# Nanobody mutations against a bacterial YchJ-like protein

The target was a bacterial YchJ-like middle NTF2-like domain-containing protein.

Target sequence: MQCYCGSKKDFSGCCEPFLKDSSKPLTCEELMRSRYSAYLLVNADYIINTTVKENRYEDDLELIKEYAKSVTWLSLEILHVEKNIVEFKAYYRDVNGVKVQHEKSNFVYEDDMWLYKDGKLFNSKIERNKPCPCGSGKKYKKCCEKQATL

Starting nanobody, numbered sequentially rather than by an antibody scheme: QLQLQESGPGLVKPSETLSLTCTVSGGSVGSPYAFWSWIRQPPGKGLEWIGHIRPSGNTYYNPSLENRVTISVDTSKNQFSLKLSSVTAADTAVYYCARSLHPGFDSLGFNYRGQGTLVTVSS

In silico complex, binder last:
């Protein structure tokens, strides 16, 4: 099966080994893609275990589960990658329609692994004339945007 | 159990600054997975999202208010706050602090909010 992260690789050769802890991401992009797959699979432990220790809090498990369960993840678009930075758009659907999380995320390498530190959100709109994030092949305005108004 | 409590003056004069604090218990404002929001409901109207803050200090504001709004976080007191400058009678509303469920700007998707506090802008 094709990986959820949109890499076009098989899941077993992309995010699955990271999620199963049979290998470690070698770059912050690999980590980011695996965290997106973890959100889709509601694997909150992976999200916590790949967060820098100083940014872990007692209630995080519940927060992550609630968020991941409240949405249907549609697609991931990687916009820019640097050694310690991934900028991405994660498209999702909630009760109010299709949304986008546009984030520039900071990563660190410590204890022989890549970890998520924090990120900056951007207010972004979904482009009406581009392919719909759901993967239908239709323009957003003719697909998920149209359904949200009904 | 997460609890949120708004505090601050219930009466503000026109042209002054509305200042509210939200005290959080049973949770941490410092988590990168938490988004802390201010929402308001003017009399007879629906909920209006004011803005939210991430613990890193990254803020997003409703574009209609952004020139007048400041949201800040104090991790040592486990609080976050709202300042709305140059208020008018149109800013009279019940103000709520909330933990947003989603990071998006239509952030009426929240799972915890305070009881709300009425702020009246009047001479």
């Amino acid at each position: 099966m094709q990986c959820y992260c949109g890499s076009k690789k098989d899941f077993s050769g992309c995010c699955e080994p990271f999620l199963k802890d049979s290998s470690k991401p070698l770059t912050c992009e690999e980590l980011m893609r695996s965290r997106y797959s973890a959100y889709l699979l509601v694997n909150a432990d992976y999200i916590i275990n790949t967060t820098v220790k100083e940014n872990r809090y007692e209630d995080d498990l519940e927060l992550i589960k609630e968020y991941a369960k409240s949405v249907t993840w549609l697609s991931l678009e990687i916009l820019h990658v640097e050694k310690n930075i991934v900028e991405f758009k994660a498209y999702y659907r909630d009760v109010n329609g299709v949304k986008v999380q546009h984030e520039k995320s900071n990563f660190v390498y410590e204890d022989d692994m890549w970890l998520y530190k924090d990120g900056k959100l951007f207010n972004s709109k979904i482009e009406r004339n581009k392919p719909c994030p759901c993967g239908s092949g239709k323009k957003y305005k003719k697909c998920c945007e149209k359904q949200a108004t009904l | 159990q997460l609890q949120l409590q708004e505090s601050g003056p219930g009466l503000v004069k026109p042209s002054e600054t509305l200042s509210l604090t939200c005290t959080v218990s049973g949770g941490s404002v410092g988590s990168p997975y938490a988004f802390w929001s201010w929402i308001r409901q003017p009399p007879g109207k629906g909920l209006e999202w004011i803005g939210h803050i991430r613990p890193s200090g990254n803020t997003y504001y409703n574009p209609s208010l952004e020139n007048r709004v400041t949201i800040s976080v104090d991790t040592s007191k486990n609080q976050f706050s709202l300042k709305l400058s140059s208020v008018t009678a149109a800013d009279t509303a019940v103000y709520y602090c909330a933990r947003s469920l989603h990071p998006g700007f239509d952030s009426l998707g929240f799972n915890y909010r305070g009881q709300g506090t009425l702020v009246t802008v009047s001479s």

Every structure and binding effect described here was predicted by computation, not measured.

## S31Y

The first candidate put tyrosine at S31 in the binder's CDR1, where serine lay against target Y57 and hydrogen-bonded to target D60. Modeling suggested that the binder lost much of its affinity, and the starting sequence remained the working design. No reliable pose emerged, but the ring was plausibly too large for the space that serine occupied.

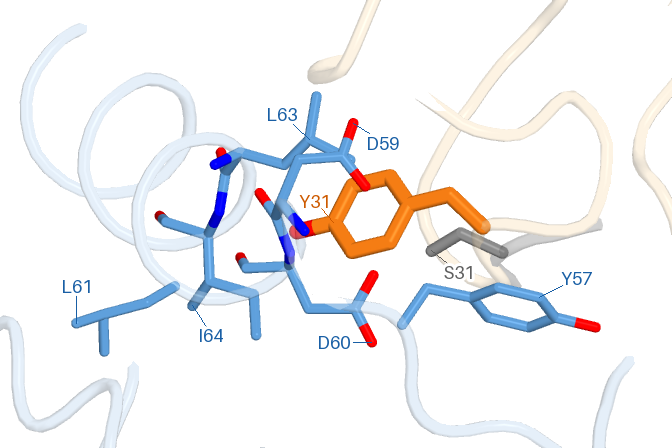
S31Y laid onto the earlier pose, with the old side chain gray, the new one orange and target residues, including Y57 and D60, blue. Dashes in these pictures mark polar contacts in a single prediction; only those that persist from model to model count as bonds in the text.

## P32L

The neighboring binder residue, P32, which touched target N55 and Y57, was changed to leucine. The predicted affinity of this variant came out ahead, and it became the working design. Leucine kept target N55 and exchanged Y57 for Y116, while a few packing contacts shifted elsewhere. Its longer nonpolar side chain probably helped by reaching an aromatic surface that proline did not.

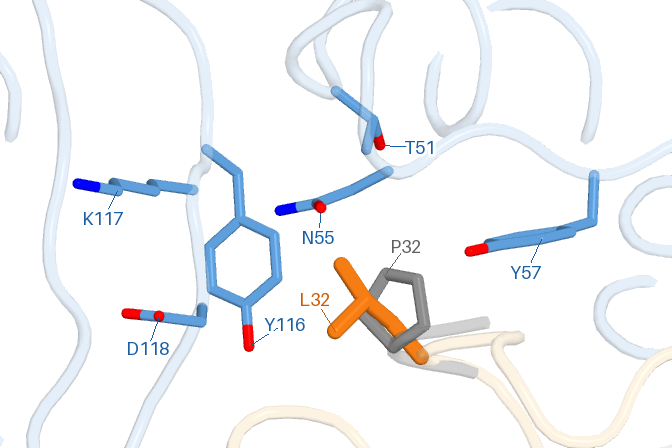
P32L with target N55, Y57 and Y116.

## G104E

Glutamate replaced G104 in CDR3, a residue that only grazed target Y92. With G104E in place, predicted binding fell steeply, so glycine stayed. The variant could not be placed with confidence. The loop may have lacked room for a charged side chain, or needed a backbone conformation that glycine adopts most easily.

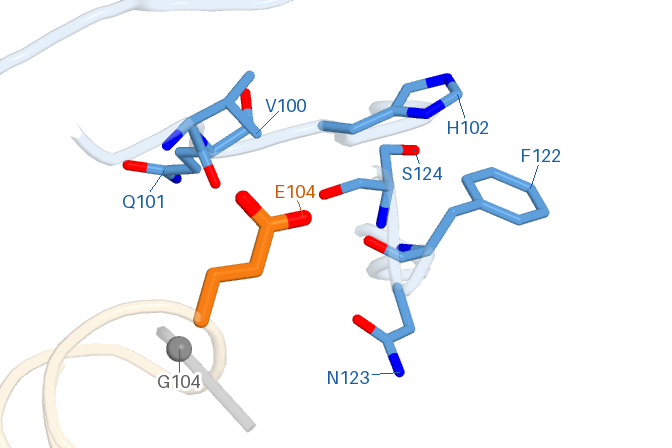
G104E superimposed on the earlier pose, near target Q101, F122 and N123.

## T59A

T59 in CDR2, which had no persistent contact with the target, was shortened to alanine. Modeling suggested that the binder retained about the same affinity, and the mutation was not adopted. Alanine was equally uninvolved in the interface, which probably explains the tolerance, although binder R54 picked up a contact with target L121.

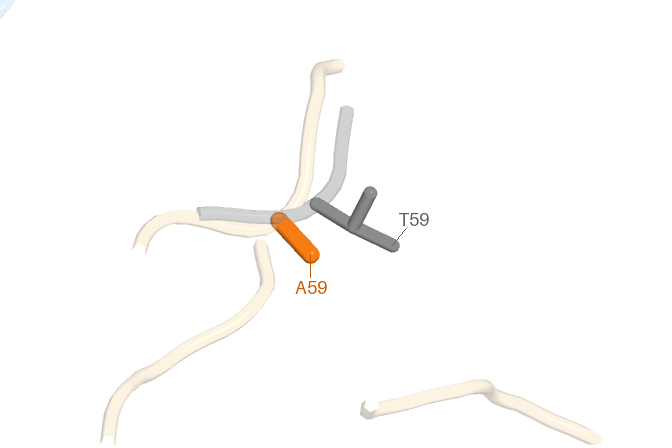
T59A, with no target residue near enough to be drawn.

## P103N

P103 in CDR3, nestled against target Y67, Q101 and L121, was mutated to asparagine. The computed affinity came out far behind that of the working design, which was kept. There was no dependable pose to inspect, but a polar amide would be expected to sacrifice both the nonpolar packing and the backbone restraint of proline.

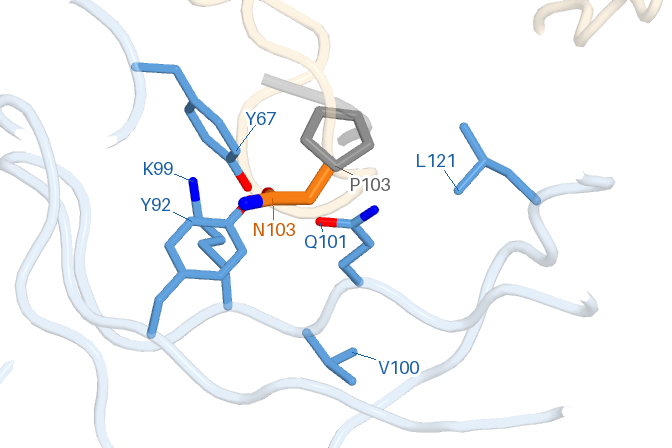
P103N laid onto the earlier pose, among target Y67, Q101 and L121.

## S31R

Arginine was tried at binder S31, the partner of target Y57 and D60. With S31R in place, predicted binding dropped sharply, and the candidate was set aside. No trustworthy complex was obtained. A positive charge might seem suited to the acidic target D60, but this result and that of tyrosine suggested that fit mattered more than charge.

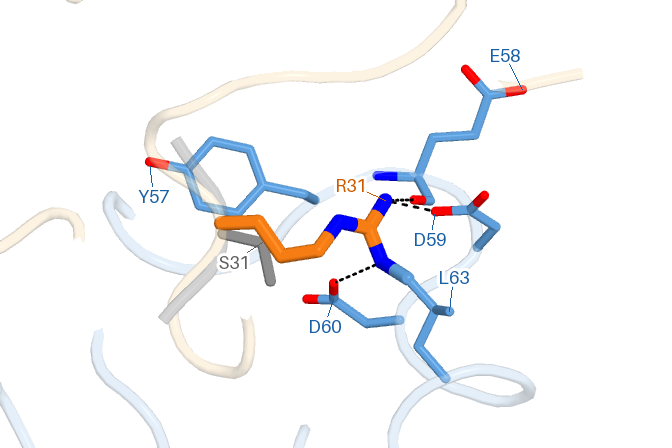
S31R beside target Y57, E58, D59 and D60.

## P103V

Valine offered a nonpolar substitute for binder P103 against target Y67, Q101 and L121. Modeling indicated a large loss of affinity, and proline was retained. As with asparagine, the binding pose was uncertain. Since polar and nonpolar replacements fared alike, the site probably depended on the shape of the proline ring or its hold on the loop.

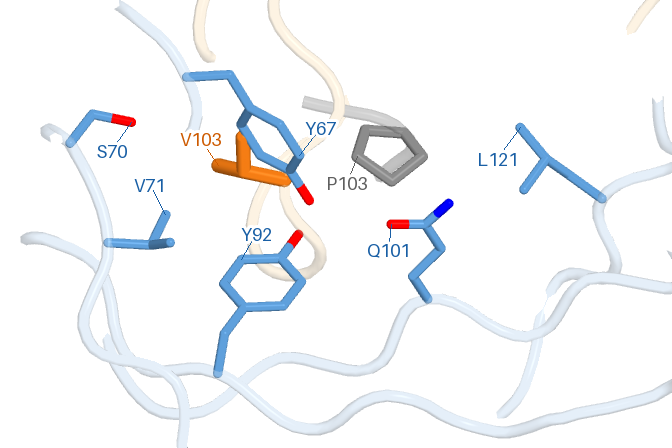
P103V overlaid on the earlier pose, with target Y67, Y92, Q101 and L121.

## G109D

G109 in CDR3, which made no lasting target contact, became aspartate. The variant came out ahead in predicted affinity, and G109D joined P32L in the working design. The new carboxylate sat near target D94, a pairing of like charges that does not explain the gain. However, binder H102 now touched and hydrogen-bonded to target D94, so the benefit may have arisen indirectly, through an adjustment of the loop.

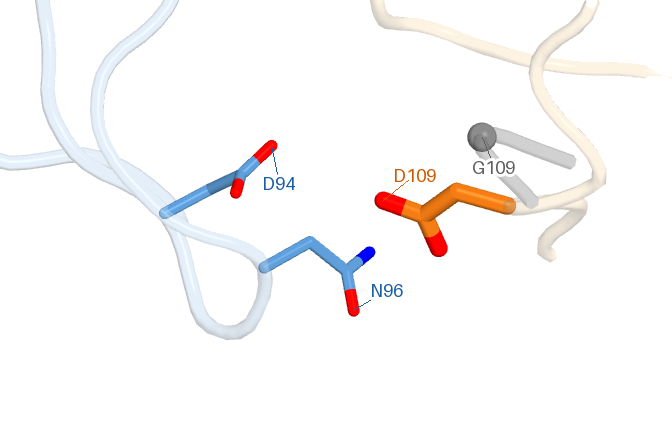
G109D near target D94 and N96.

## A34K

Lysine replaced A34 in CDR1, which lightly brushed target L63. With A34K in place, computed binding fell a long way, and alanine was kept. The modeling settled on no convincing pose. A long, charged side chain was presumably hard to accommodate beside the target's leucine, where a methyl group had fitted.

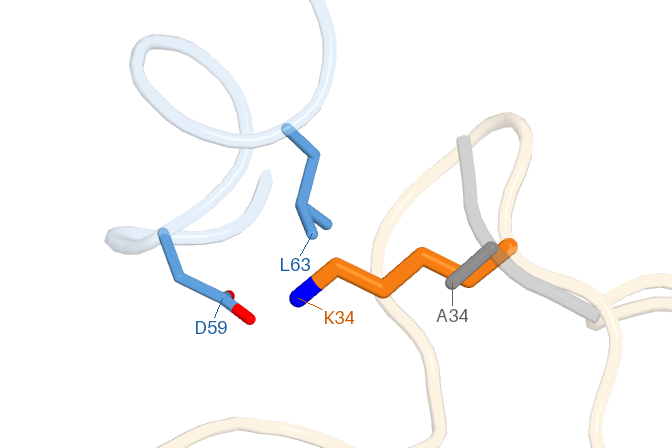
A34K laid onto the earlier pose, next to target D59 and L63.

## P55G

P55 in CDR2, without a stable partner on the target, was changed to glycine. Modeling suggested that the binder gained affinity, and P55G was carried forward. Glycine made no steady contact either. Elsewhere, binder A34 settled against target L63, and binder H102 lost its hydrogen bond to target D94. A freer backbone may have let the loops seat better, though the contacts gave no clear explanation.

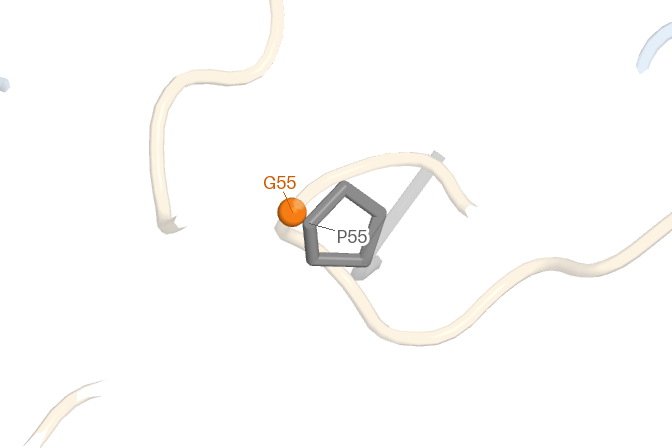
P55G, with no target residue close enough to show.

## H102I

H102 in CDR3, which rested on target Y67 and hydrogen-bonded to target S70, was replaced by isoleucine. Predicted affinity came out roughly even with the working design, so histidine stayed. Isoleucine kept target Y67, gave up the hydrogen bond and reached target Y92. The added nonpolar packing may have offset the lost polar interaction.

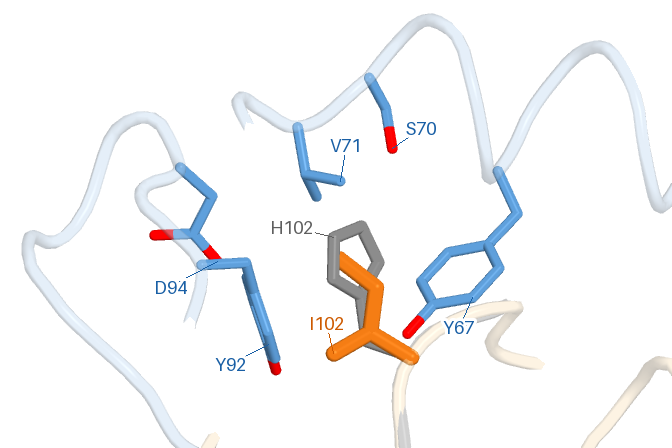
H102I among target Y67, S70, Y92 and D94.

## R54Q

Glutamine replaced R54 in CDR2, which formed a salt bridge with target E103 and hydrogen bonds to target Y116 and the backbone of target G119. With R54Q in place, predicted binding rose, and the mutation entered the working design. Glutamine only skimmed target G119, so the contacts did not account for the improvement. Possibly the cost of desolvating and immobilizing arginine had outweighed its interactions.

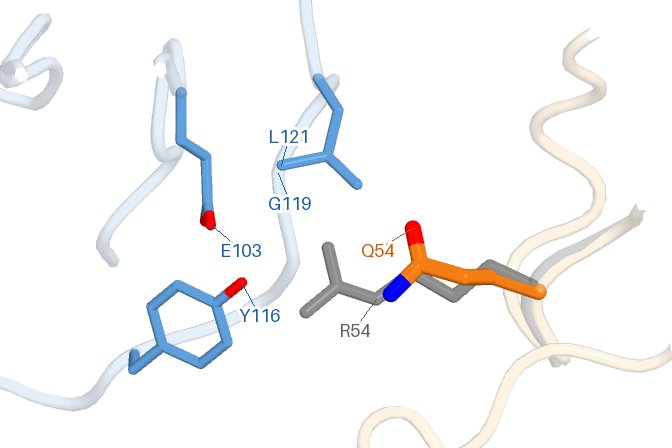
R54Q with target E103, Y116, G119 and L121.

## Y33T

Y33 in CDR1 was mutated to threonine. The tyrosine had hydrogen-bonded to target R35 and T51 while packing among target I47, D60, L63 and I64. Modeling pointed to a severe loss of affinity, and the mutation was rejected. Threonine held only target L63 and I64, and binder L32, R99 and P103 also lost packing. The short side chain apparently could not span the site to reach the polar partners.

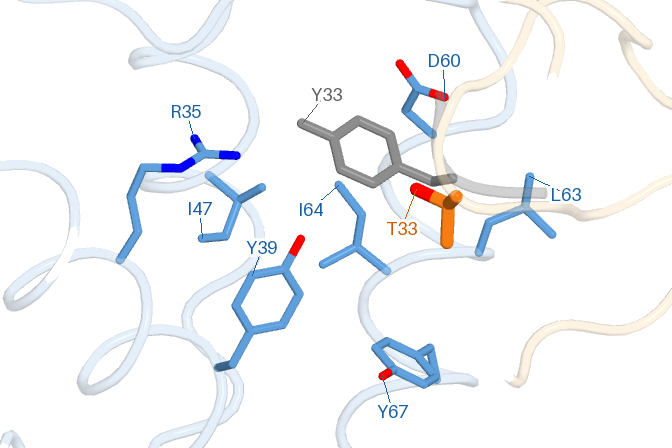
Y33T with target R35, I47, D60, L63 and I64.

## N58Y

N58 in CDR2, hydrogen-bonded to the backbone of target G119, was exchanged for tyrosine. The variant came out about level in computed affinity and was not carried forward. Tyrosine lay along target G119 and K120, and binder S56 gained contact with target D118. The new packing seemed to be worth about as much as the hydrogen bond it replaced.

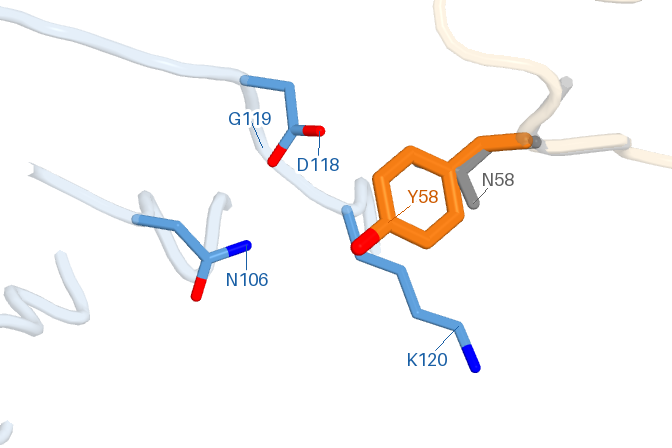
N58Y beside target D118, G119 and K120.

## F105S

Serine replaced F105 in CDR3, whose ring covered target L121, F122 and N123. With F105S in place, predicted binding fell, and phenylalanine was retained. Serine touched and hydrogen-bonded to target N123 but no longer met L121 or F122. The new bond probably could not repay the loss of hydrophobic contact.

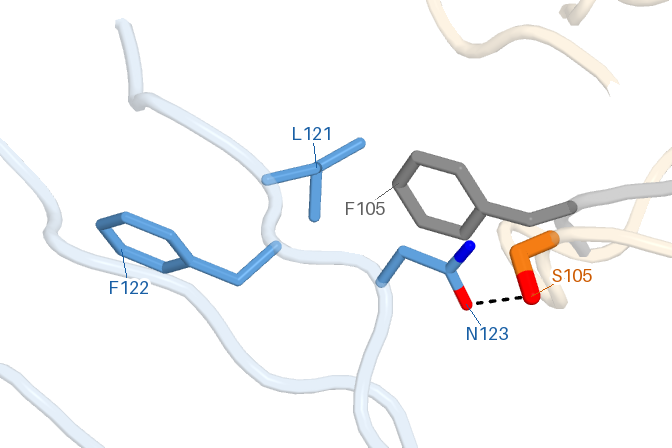
F105S against target L121, F122 and N123.

## Y33I

Isoleucine was substituted for binder Y33, which bonded to target R35 and T51 and lay among target I47, D60, L63 and I64. Modeling suggested that the binder lost a great deal of affinity, and tyrosine stayed. Like threonine, isoleucine reached only target L63 and I64, and binder L32 again lost target Y116. Hydrophobicity alone thus seemed no substitute for a long aromatic side chain tipped with a hydroxyl.

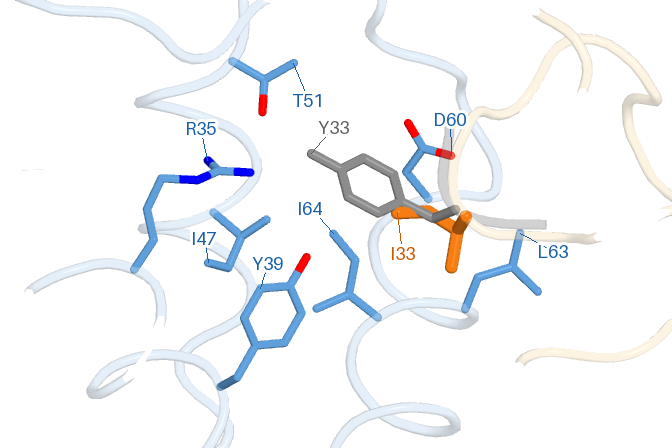
Y33I with target R35, I47, T51, L63 and I64.

## Y60D

Y60 in CDR2, which leaned on target L121 and hydrogen-bonded to its backbone, became aspartate. Predicted affinity came out behind that of the working design, which stood unchanged. The aspartate lost both interactions and made only glancing contact with target N123. It was probably too short and too polar to take the ring's place.

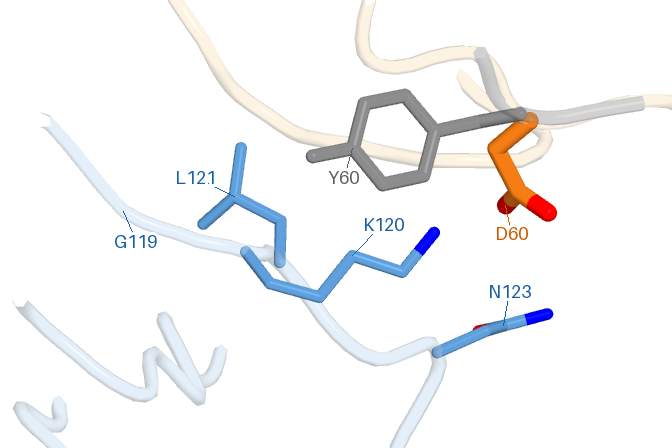
Y60D near target K120, L121 and N123.

## S31I

Isoleucine took the place of binder S31, which contacted target Y57 and hydrogen-bonded to target D60. With S31I in place, predicted binding fell heavily, and serine was kept. No credible pose was found. Tyrosine, arginine and isoleucine differ in chemistry but are all bulkier than serine, suggesting a tight site suited to a small hydrogen-bond donor.

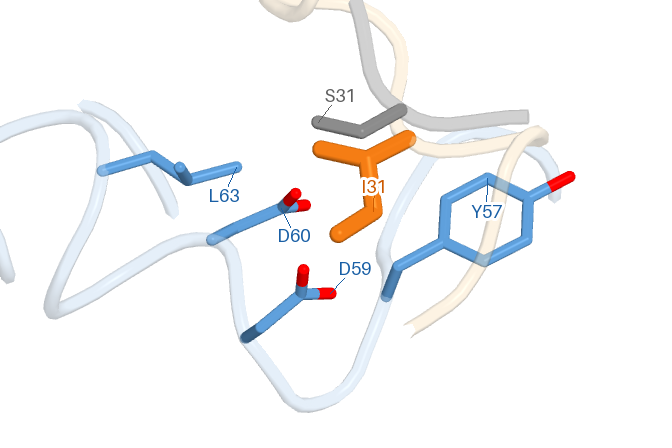
S31I superimposed on the earlier pose, beside target Y57, D59, D60 and L63.

## P32L+R54Q+P55G+G109D

The best design overall carried P32L+R54Q+P55G+G109D. It was predicted to bind far better than the starting nanobody, and its interface was modeled with confidence.

Final sequence: QLQLQESGPGLVKPSETLSLTCTVSGGSVGSLYAFWSWIRQPPGKGLEWIGHIQGSGNTYYNPSLENRVTISVDTSKNQFSLKLSSVTAADTAVYYCARSLHPGFDSLDFNYRGQGTLVTVSS

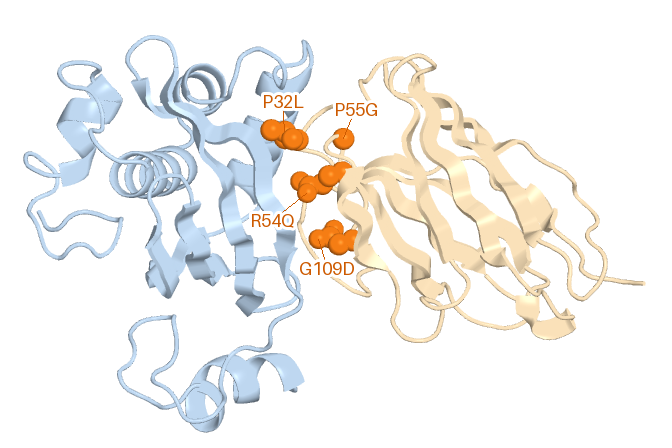
The whole final complex, with the target pale blue, the binder pale orange and the side chains that differ from the start as orange spheres.

## What the predictions favored

In CDR1, the predictions favored tyrosine at position 33, packed against the target's helical I47, L63 and I64 and bonded to its R35 and T51. Around this anchor they preferred a small serine at 31 facing target D60, leucine at 32 reaching target Y116, and alanine over lysine at 34.

In CDR3, they favored proline at 103 against target Y67, Q101 and L121, followed by glycine at 104. Target L121 was also met by the aromatic binder residues F105 and Y60, both preferred to the small polar replacements tried. Binder positions 58 and 102 could trade a hydrogen bond for packing, and 59 tolerated alanine. Glutamine at 54, glycine at 55 and aspartate at 109 each improved predicted binding without an evident favorable contact of their own, perhaps by influencing how the loops sat.

The changes to avoid, by these predictions, were added bulk at binder position 31, long charged side chains at 34 and 104, replacement of the proline at 103, and removal of the aromatic rings at 60, 105 and especially 33.